Side-chain swaps in a minibinder designed against a bacterial winged helix-turn-helix transcriptional regulator

Target sequence: MDIEDHRDLKLLEAVEADSRVTQRGLSTQLGIALGLINIYLKRLVRKGYIKCVNVQSNRLTYLLTPRGIAEKLRLTYEFMDYSLHLYGEVRQHLRAVIRECAAADRRVAIFGRGEAAELSYLALKEFGLEPLAIFDVEGGPDFLGMPVLPIHRHPEVAYDLMIVATLESSGELVAKLIRDGVPTEKLFPLRQEAVPRRKPAELVRSGNGQDG

Starting minibinder sequence: MSEKEKDELIEKAFDFLIELLEELMSEFDESQKKEIKKILKVLKKAKDKFSPKNQKKAKKVIEIIEKNPKKKLSEISMNFLRALKNVAKFLLQ

Co-folded model of the target and the binder:
């Protein structure tokens, strides 16, 4: 599902949930700049999916048209299909990598907290493994019965693989981890993105964000 | 998308919901766990996951997830659960 379709789905859902929602409210709710919300909302009105009406003097109400309701449902099915495909790929790749780690006695660390990190932990336990450490940017409270270490301490831990535990787009996060000195060849992002084309600095430099 | 493809998608979505709930059971309080376990037992045994009774159970479970452990699920997973709830609501009228 492309970014524009997902944005349209979220806007249609927000309007359906609250006909009195303001553009500022949409901006806050969706994390999109107010000027862009205005542009996107006008586009949906032009396409005939949303009708703007004046219910009371100077009070605007947004309503889904019959065409807008149909489009929301179409996008809903498309999003479900996209999500199931993404999850299927993530789970398949995660189990395959962890099976290999178990067979090769590789030590696994997890970067992140939340759902993706919990999925990674459960997959490790399935194969009789435990993560050597759990990292995050700043560290924090215990997670899954383990302390969460700040990422700069990663050289203190003898891990062979670091799972980048997010279900969101991870390109920026992977780049940050490389800058923090994690060898590129040790990184395993759960969500598949473009594989780095440059050779890792495995033998020469730690933490190189060098272009190849 | 054909009606057959939609039915297959909804069936896969129910299977995913069951798996997700089993994996995240520890994130719920004991009263929620008890309710969710009852619903899972019915959904796992049901051969017709699209029945109005099972659609209502799925909606109820999704509402429980939305209410309490929301901060522990990814945006993608929460949006998926919302999408499944909206389809179930539409099918129930």
């Amino acid at each position: 599902m492309d970014i524009e379709d997902h944005r349209d789905l979220k806007l249609l859902e927000a309007v359906e949930a609250d006909s009195r929602v303001t553009q500022r409210g949409l901006s806050t709710q969706l994390g999109i700049a107010l000027g862009l919300i205005n542009i996107y909302l006008k586009r949906l009105v032009r396409k005939g999916y949303i009708k703007c009406v004046n219910v009371q003097s100077n009070r605007l109400t947004y309503l889904l048209t019959p065409r807008g309701i149909a489009e929301k449902l179409r996008l809903t099915y498309e999003f479900m299909d996209y999500s199931l495909h993404l999850y299927g790929e993530v789970r398949q790749h995660l189990r395959a990598v962890i099976r290999e780690c178990a067979a090769a006695d590789r030590r696994v660390a997890i970067f992140g907290r939340g759902e993706a990190a919990e999925l990674s932990y459960l997959a490790l336990k399935e194969f009789g493994l435990e993560p050597l450490a759990i990292f995050d940017v700043e560290g924090g409270p215990d997670f899954l019965g383990m302390p969460v270490l700040p990422i700069h301490r990663h050289p203190e831990v003898a891990y062979d693989l670091m799972i980048v535990a997010t279900l969101e787009s991870s390109g920026e996060l992977v780049a940050k981890l490389i800058r923090d000195g994690v060898p590129t060849e040790k990184l395993f992002p759960l969500r598949q993105e473009a594989v780095p084309r440059r050779k890792p600095a495995e033998l020469v430099r730690s933490g190189n964000g060098q272009d190849g | 998308m054909s009606e057959k493809e939609k039915d297959e998608l909804i069936e896969k979505a129910f299977d995913f919901l069951i798996e997700l709930l089993e994996e995240l059971m520890s994130e719920f309080d004991e009263s929620q766990k008890k309710e969710i376990k009852k619903i899972l037992k019915v959904l796992k045994k049901a051969k017709d996951k699209f029945s109005p009774k099972n659609q209502k159970k799925a909606k109820k479970v999704i509402e429980i997830i939305e209410k309490n452990p929301k901060k522990k699920l990814s945006e993608i997973s929460m949006n998926f659960l919302r999408a499944l709830k909206n389809v179930a609501k539409f099918l129930l009228q």

All structures and binding effects described here are inferred by computation, not observed in experiments.

1. If K12R and F90M are introduced into the starting binder, the first baseline, binding is predicted to weaken. Binder Arg12 forms a salt bridge with target Asp81 and rests on Leu84, which the lysine only grazed, while Met90 keeps the phenylalanine's contact with target Leu73. Binder Ser74 and Ser77, however, lose hydrogen bonds to target Glu115. Neither swap is kept.

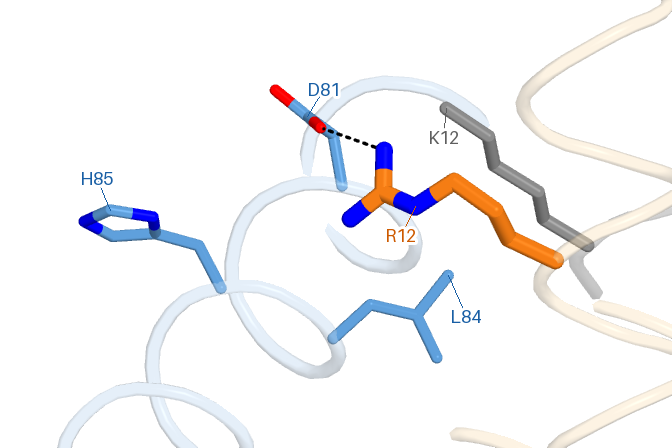
K12R beside target Asp81, Leu84 and His85, with the old side chain gray, the new one orange and target residues blue. Dashes in these pictures mark polar contacts in a single prediction; some don't hold up in repeat predictions, and the text doesn't count them.

2. The A13E and S74R swaps seem to hurt predicted binding severely, leaving no reliable pose. Binder Ala13 lies at the edge of target Met80 and Leu84, and Ser74 hydrogen-bonds to target Glu115 and touches Leu167. A charge beside hydrophobic residues, or a long arginine in place of a small serine, could be responsible. The baseline stands.

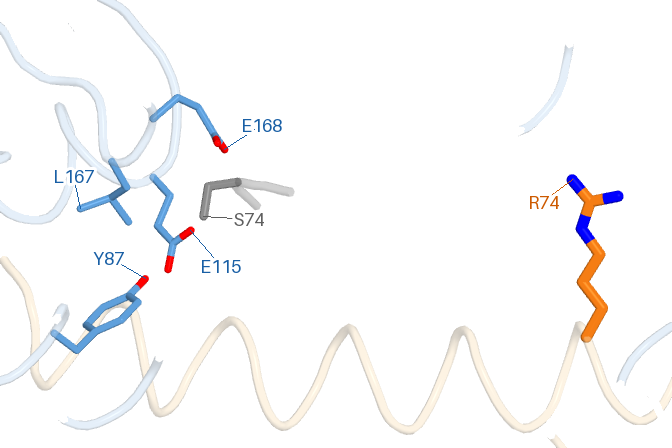
S74R overlaid on the baseline pose, near target Tyr87, Glu115, Leu167 and Glu168.

3. The variant with A13L, L73M, I76L and F80L is likely to bind far less avidly than the baseline. It cannot be placed with confidence and is dropped. In the baseline, binder Leu73 contacts target Glu115, Ile76 meets target Leu86, and Phe80 covers target Met80, Ser83 and Leu84. All the swaps retain hydrophobic character, which suggests that shape matters too.

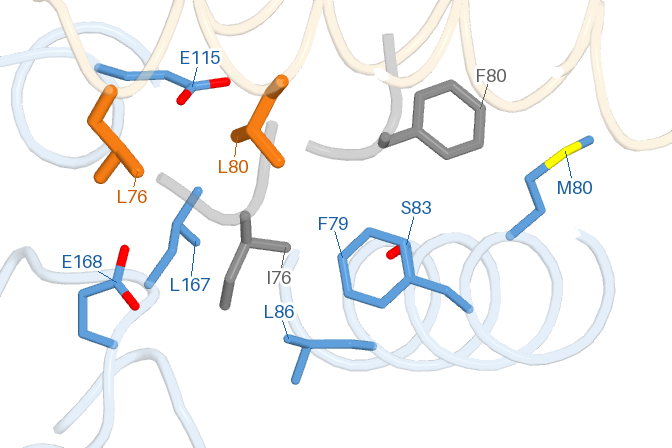
I76L and F80L overlaid on the baseline pose, near target Phe79, Met80, Ser83 and Leu86.

4. Introducing I10R and R82H gives a predicted decline in binding. Binder position 10 trades nonpolar packing on target Tyr77 for a hydrogen bond to it, and His82 loses the arginine's faint contact with target Glu13. The binder also adopts a different pose, so local explanations are uncertain. The baseline is retained.

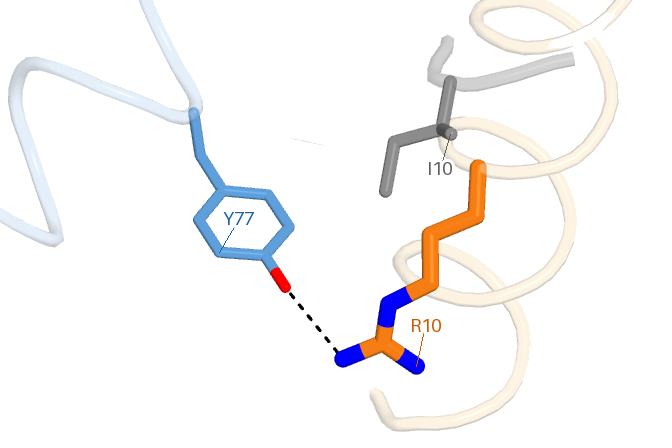
I10R beside target Tyr77, with the old binder overlaid on the new pose.

5. On a first assessment, I10Q, F16E, E23D and L84M seem very damaging to predicted binding, and no dependable pose emerges. Binder Ile10, on target Tyr77, and Phe16, on target Leu84 and Tyr87, both become polar, plausibly a poor match for those surfaces. The swaps also shorten binder Glu23, the salt-bridge partner of target Arg91, and alter binder Leu84 at the fringe of target Met80. None is kept.

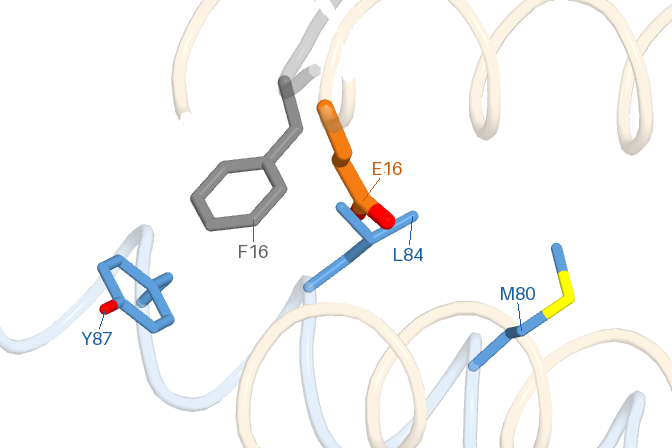
F16E overlaid on the baseline pose, near target Met80, Leu84 and Tyr87.

6. If E23A and F90W are introduced, binding is expected to stay about the same. Binder Ala23 gives up the bridge to target Arg91 and the contact with Leu122, touching Lys125 instead. The larger Trp90 reaches target Ile69 as well as Leu73, and binder Phe16 and Leu20 pick up target Leu122. Added packing may offset the lost bridge and the hydrogen bonds lost from binder Ser74 and Ser77 to target Glu115. The baseline is unchanged.

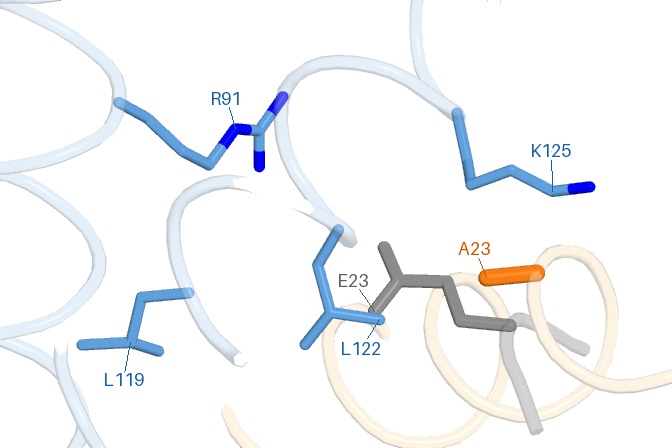
E23A among target Arg91, Leu119, Leu122 and Lys125.

7. The L24S and F90Y swaps seem to help predicted binding greatly. Binder Tyr90 lies on target Leu73 as phenylalanine did, and position 24 remains marginal, brushing target Leu122 rather than Glu118. The pose shifts, however: binder Ile76 gains target Leu119, and Phe80 leaves target Met80 and gains Tyr87. Better seating of these hydrophobic side chains may explain the gain, although neither swap can be credited alone. The serine hydrogen bonds to target Glu115 disappear again, so they appear dispensable. This variant becomes the baseline.

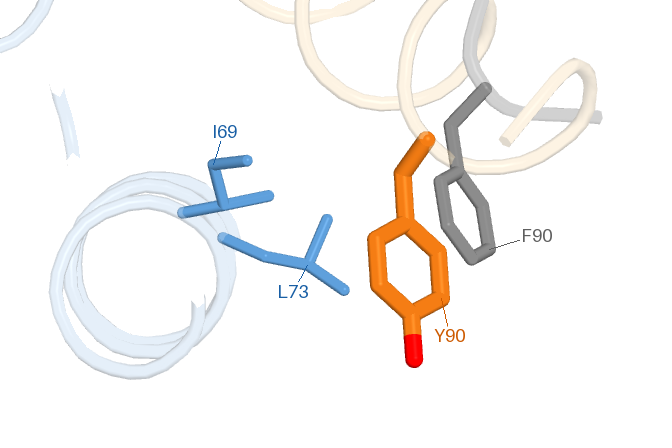
F90Y beside target Ile69 and Leu73.

8. The variant with L9W, E27F, N79D and R82E is likely to bind much less avidly than the baseline. Binder Trp9 keeps target Asp81 and reaches Leu84, but abandons the leucine's contacts with Tyr77 and Met80. Binder Glu82 replaces repulsion from target Lys10 with repulsion from Glu13. These costs may outweigh binder Phe27's new packing on target Tyr121, Leu122 and Leu144, and Asp79's salt bridge with target Lys10. The swaps are discarded.

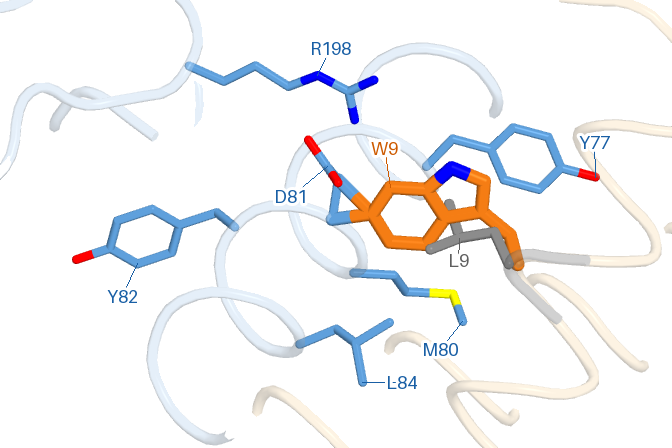
L9W near target Tyr77, Met80, Asp81 and Leu84.

9. Introducing S26P, I76L, F80H and R82K brings a steep predicted decline in binding, with no trustworthy pose. Binder Ser26 has no stable target contact, and Lys82 preserves the charge near target Lys10. The likelier causes are the reshaping of binder Ile76, seated on target Tyr87, Glu115 and Leu119, and the more polar ring replacing Phe80 on target Ser83, Leu84 and Tyr87. Proline could also distort the binder's loop. The baseline stays.

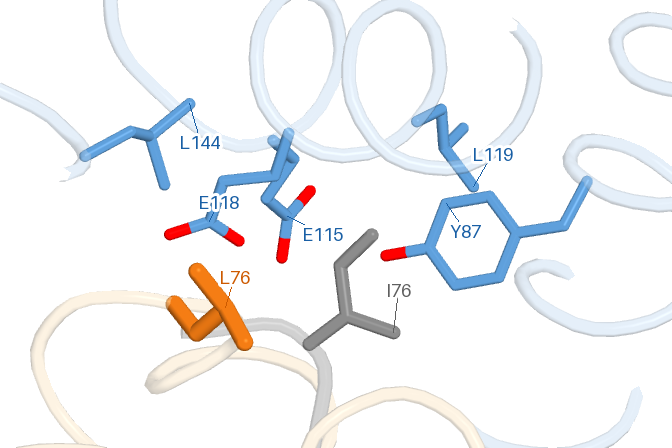
I76L overlaid on the baseline pose, near target Tyr87, Glu115, Glu118 and Leu119.

10. At first reading, F80Y and Y90Q seem to hurt predicted binding badly. Binder Tyr80 retains target Leu84 but loses Ser83 and Tyr87, suggesting that the site accommodates an added hydroxyl poorly. Binder Gln90 still touches target Leu73, though without a broad aromatic face, and binder Asn86 loses its packing on target Glu13. Neither swap is carried forward.

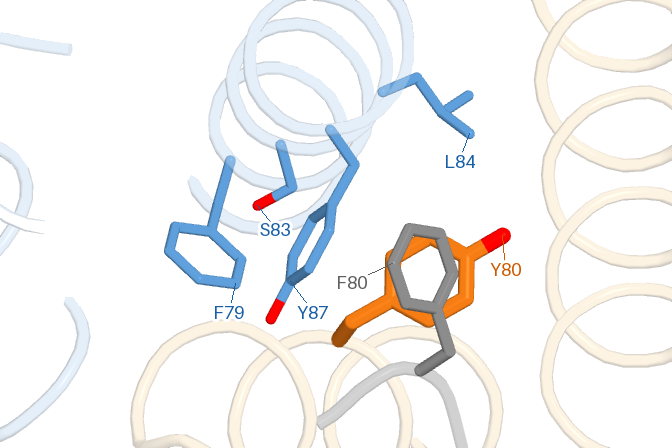
F80Y among target Phe79, Ser83, Leu84 and Tyr87.

11. If E22R, S24L, E27K and K47E are introduced, binding is predicted to improve. Restored to leucine, binder position 24 now packs against target Glu118 and Tyr121, where serine only skimmed Leu122. Binder Lys27 lightly touches target Asp142, while positions 22 and 47 make no lasting contact before or after. Nearby, binder Glu23 gains a salt bridge and a backbone hydrogen bond with target Lys125, and Ser26 meets target Leu144. The end of the binder's first helix thus seems better anchored, perhaps helped by shedding negative charge near an acidic part of the target. All four swaps enter the baseline.

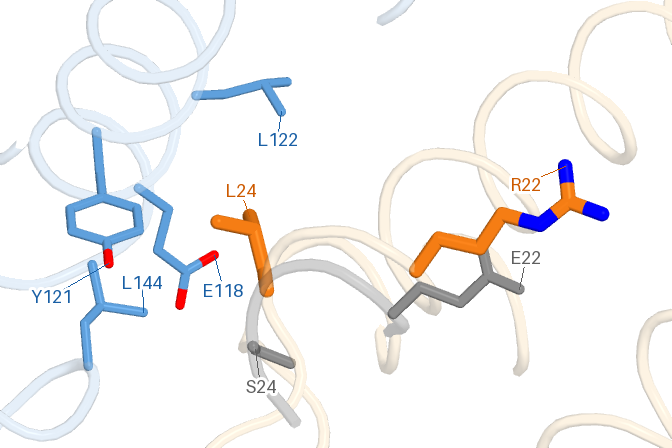
S24L and E22R near target Glu118, Tyr121, Leu122 and Leu144, with the old binder overlaid on the new pose.

12. The F16L, E19Y, L20I and I76R swaps seem to hurt predicted binding markedly. Binder Leu16 keeps target Leu84 and Tyr87, and Ile20 settles on target Leu122, but Tyr19 forfeits a salt bridge with target Arg91. Binder Arg76 gains a bridge to target Glu115 and a hydrogen bond to the Ser83 backbone while losing Tyr87. These polar gains may not repay placing a charge in a partly hydrophobic site, and binder Ser26 and Ser74 also lose packing. The baseline holds.

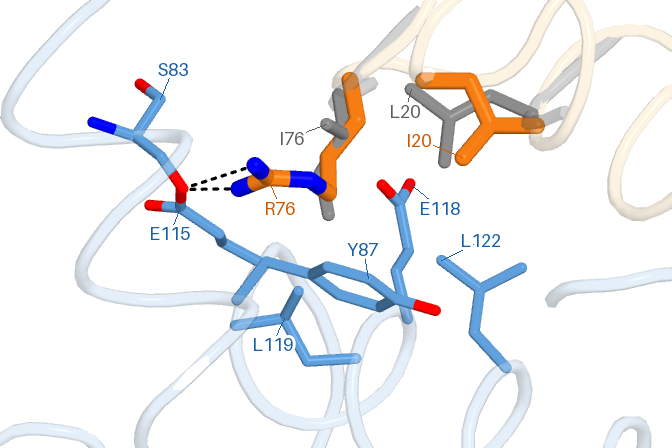
I76R and L20I among target Ser83, Tyr87, Glu115, Glu118, Leu119 and Leu122.

13. The variant with E23F, E63K, P69E and E75R is likely to bind about as well as the baseline. Binder Phe23 keeps target Leu122 and replaces the polar links to Lys125 with packing. Binder Arg75 removes repulsion from target Glu115 and Glu118 and retains the backbone hydrogen bond to Glu118. Binder positions 63 and 69 remain off the interface. The effects may be small or may cancel, and the swaps are not adopted.

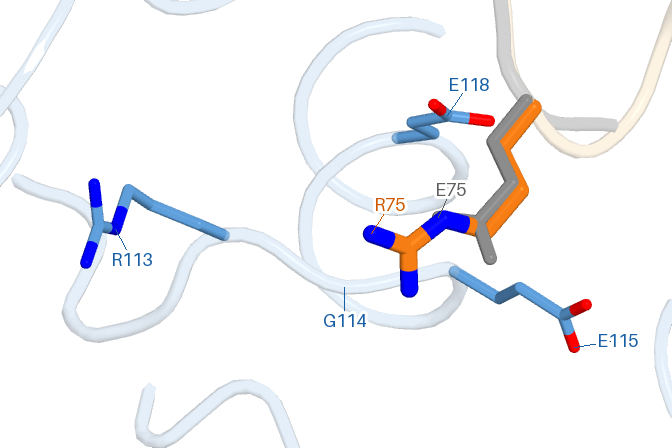
E75R near target Arg113, Gly114, Glu115 and Glu118.

14. Introducing K6W, F16I, S74H and F80L produces a large predicted decline in binding. Binder Trp6 stays on target Tyr77, and His74 extends from target Glu118 to Tyr121 and Leu122. Binder Ile16, however, loses target Tyr87, and Leu80 holds none of the phenylalanine's contacts with target Phe79, Ser83, Leu84 and Tyr87. Removing both rings probably hollows out the center of the interface, and binder Glu23 also loses its links to target Lys125. The variant is set aside.

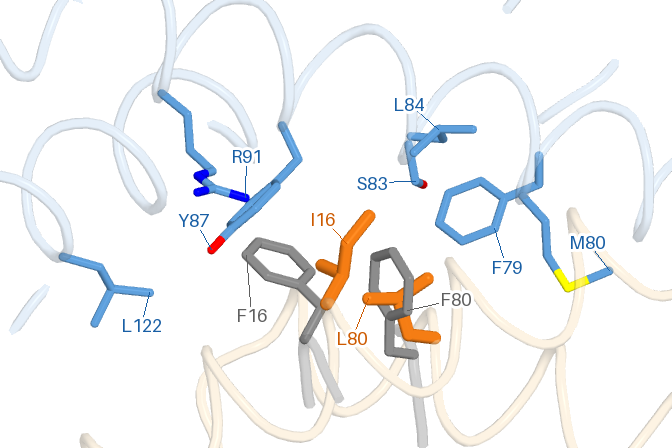
F16I and F80L near target Phe79, Ser83, Leu84 and Tyr87.

15. On initial evaluation, E19L and S74A seem neutral for predicted binding. Binder Leu19 keeps target Leu122 but cannot form the bridge to Arg91, against which binder Phe16 now packs. Binder Ala74 touches target Glu118 just as serine did. Neither that bridge nor the serine hydroxyl appears essential, and the baseline remains in place.

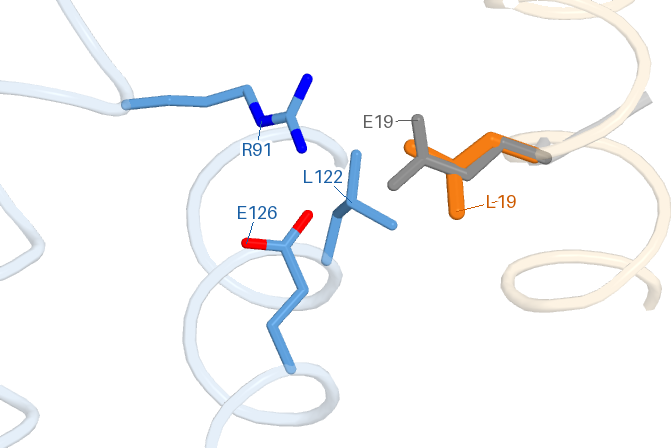
E19L beside target Arg91, Leu122 and Glu126.

16. If K6V, I10L, L24H and I76Y are introduced, binding is expected to weaken sharply. Binder Val6 keeps target Tyr77, Leu10 moves from Tyr77 to target Met80, and His24 adds target Leu122 to its contacts. Binder Tyr76 hydrogen-bonds to target Ser83 but, like the earlier arginine, loses Tyr87. Its bulk may unsettle the fit, since binder Glu19 also loses its bridge to target Arg91 and Ser26 leaves target Leu144. The swaps are not kept.

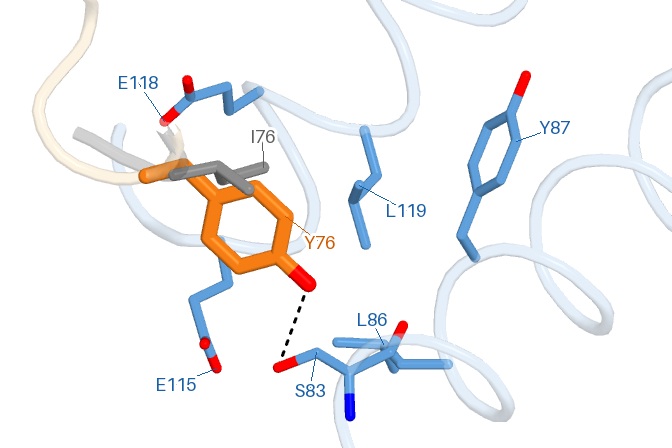
I76Y among target Ser83, Tyr87, Glu115, Glu118 and Leu119.

17. The L9F, E75D, N86S and V87L swaps seem to hurt predicted binding considerably. Binder Phe9, like tryptophan before it, keeps target Asp81 but loses Tyr77 and Met80. Binder Ser86 exchanges hydrogen bonds with target Glu13 and Thr76 for one with Lys72, and Asp75 still faces the like charge of target Glu118. Binder Leu87 packs more fully on target Leu73, Thr76, Tyr77 and Met80, but its bulk may displace binder Ala13 and Tyr90, which lose target Met80 and Ile69 respectively. The baseline is kept.

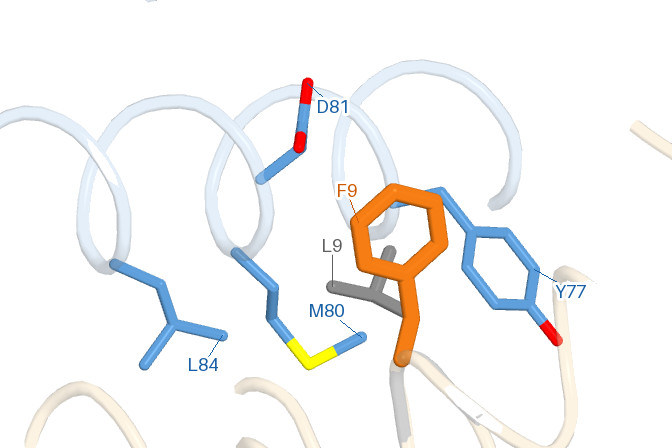
L9F near target Tyr77, Met80, Asp81 and Leu84.

The best design overall is the baseline from round 11, which differs from the start by E22R, E27K, K47E and F90Y. It is predicted to bind far better than the starting design, through a confidently modelled interface.

Final minibinder sequence: MSEKEKDELIEKAFDFLIELLRELMSKFDESQKKEIKKILKVLKKAEDKFSPKNQKKAKKVIEIIEKNPKKKLSEISMNFLRALKNVAKYLLQ

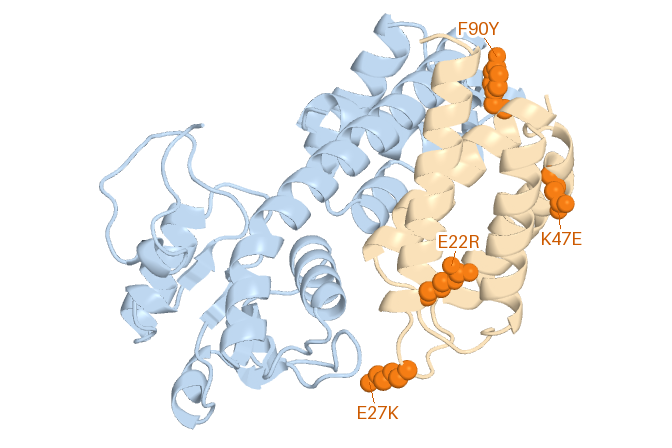
The final complex, with the target pale blue, the binder pale orange and side chains that differ from the start as orange spheres.

The predictions favor a binder whose first and fourth helices lay closely fitted hydrophobic side chains on the target. Binder Phe16 and Phe80 cover target Leu84 and Tyr87, Ile76 sits against target Tyr87 and Leu119, and Leu9, Ile10 and Ala13 line the patch formed by target Tyr77 and Met80. Every variant altering one of these positions fares worse, although each carries other swaps, so their individual importance is inferred. At the margins, the models favor an aromatic residue at binder position 90, with tyrosine lying on target Ile69 and Leu73 in the best design. They also support leucine at binder position 24 in the final pose, a small residue at 74, and asparagine at 86 to hydrogen-bond with target Glu13 and Thr76. Binder positions 19, 23 and 75 appear more permissive.

The predictions argue against aromatic bulk at binder position 9, anything but phenylalanine among the residues tried at 16 and 80, and even the modest change from isoleucine to leucine at 76. They also discourage trading hydrophobic fit for extra salt bridges or hydrogen bonds, which repeatedly appear in variants expected to bind less well.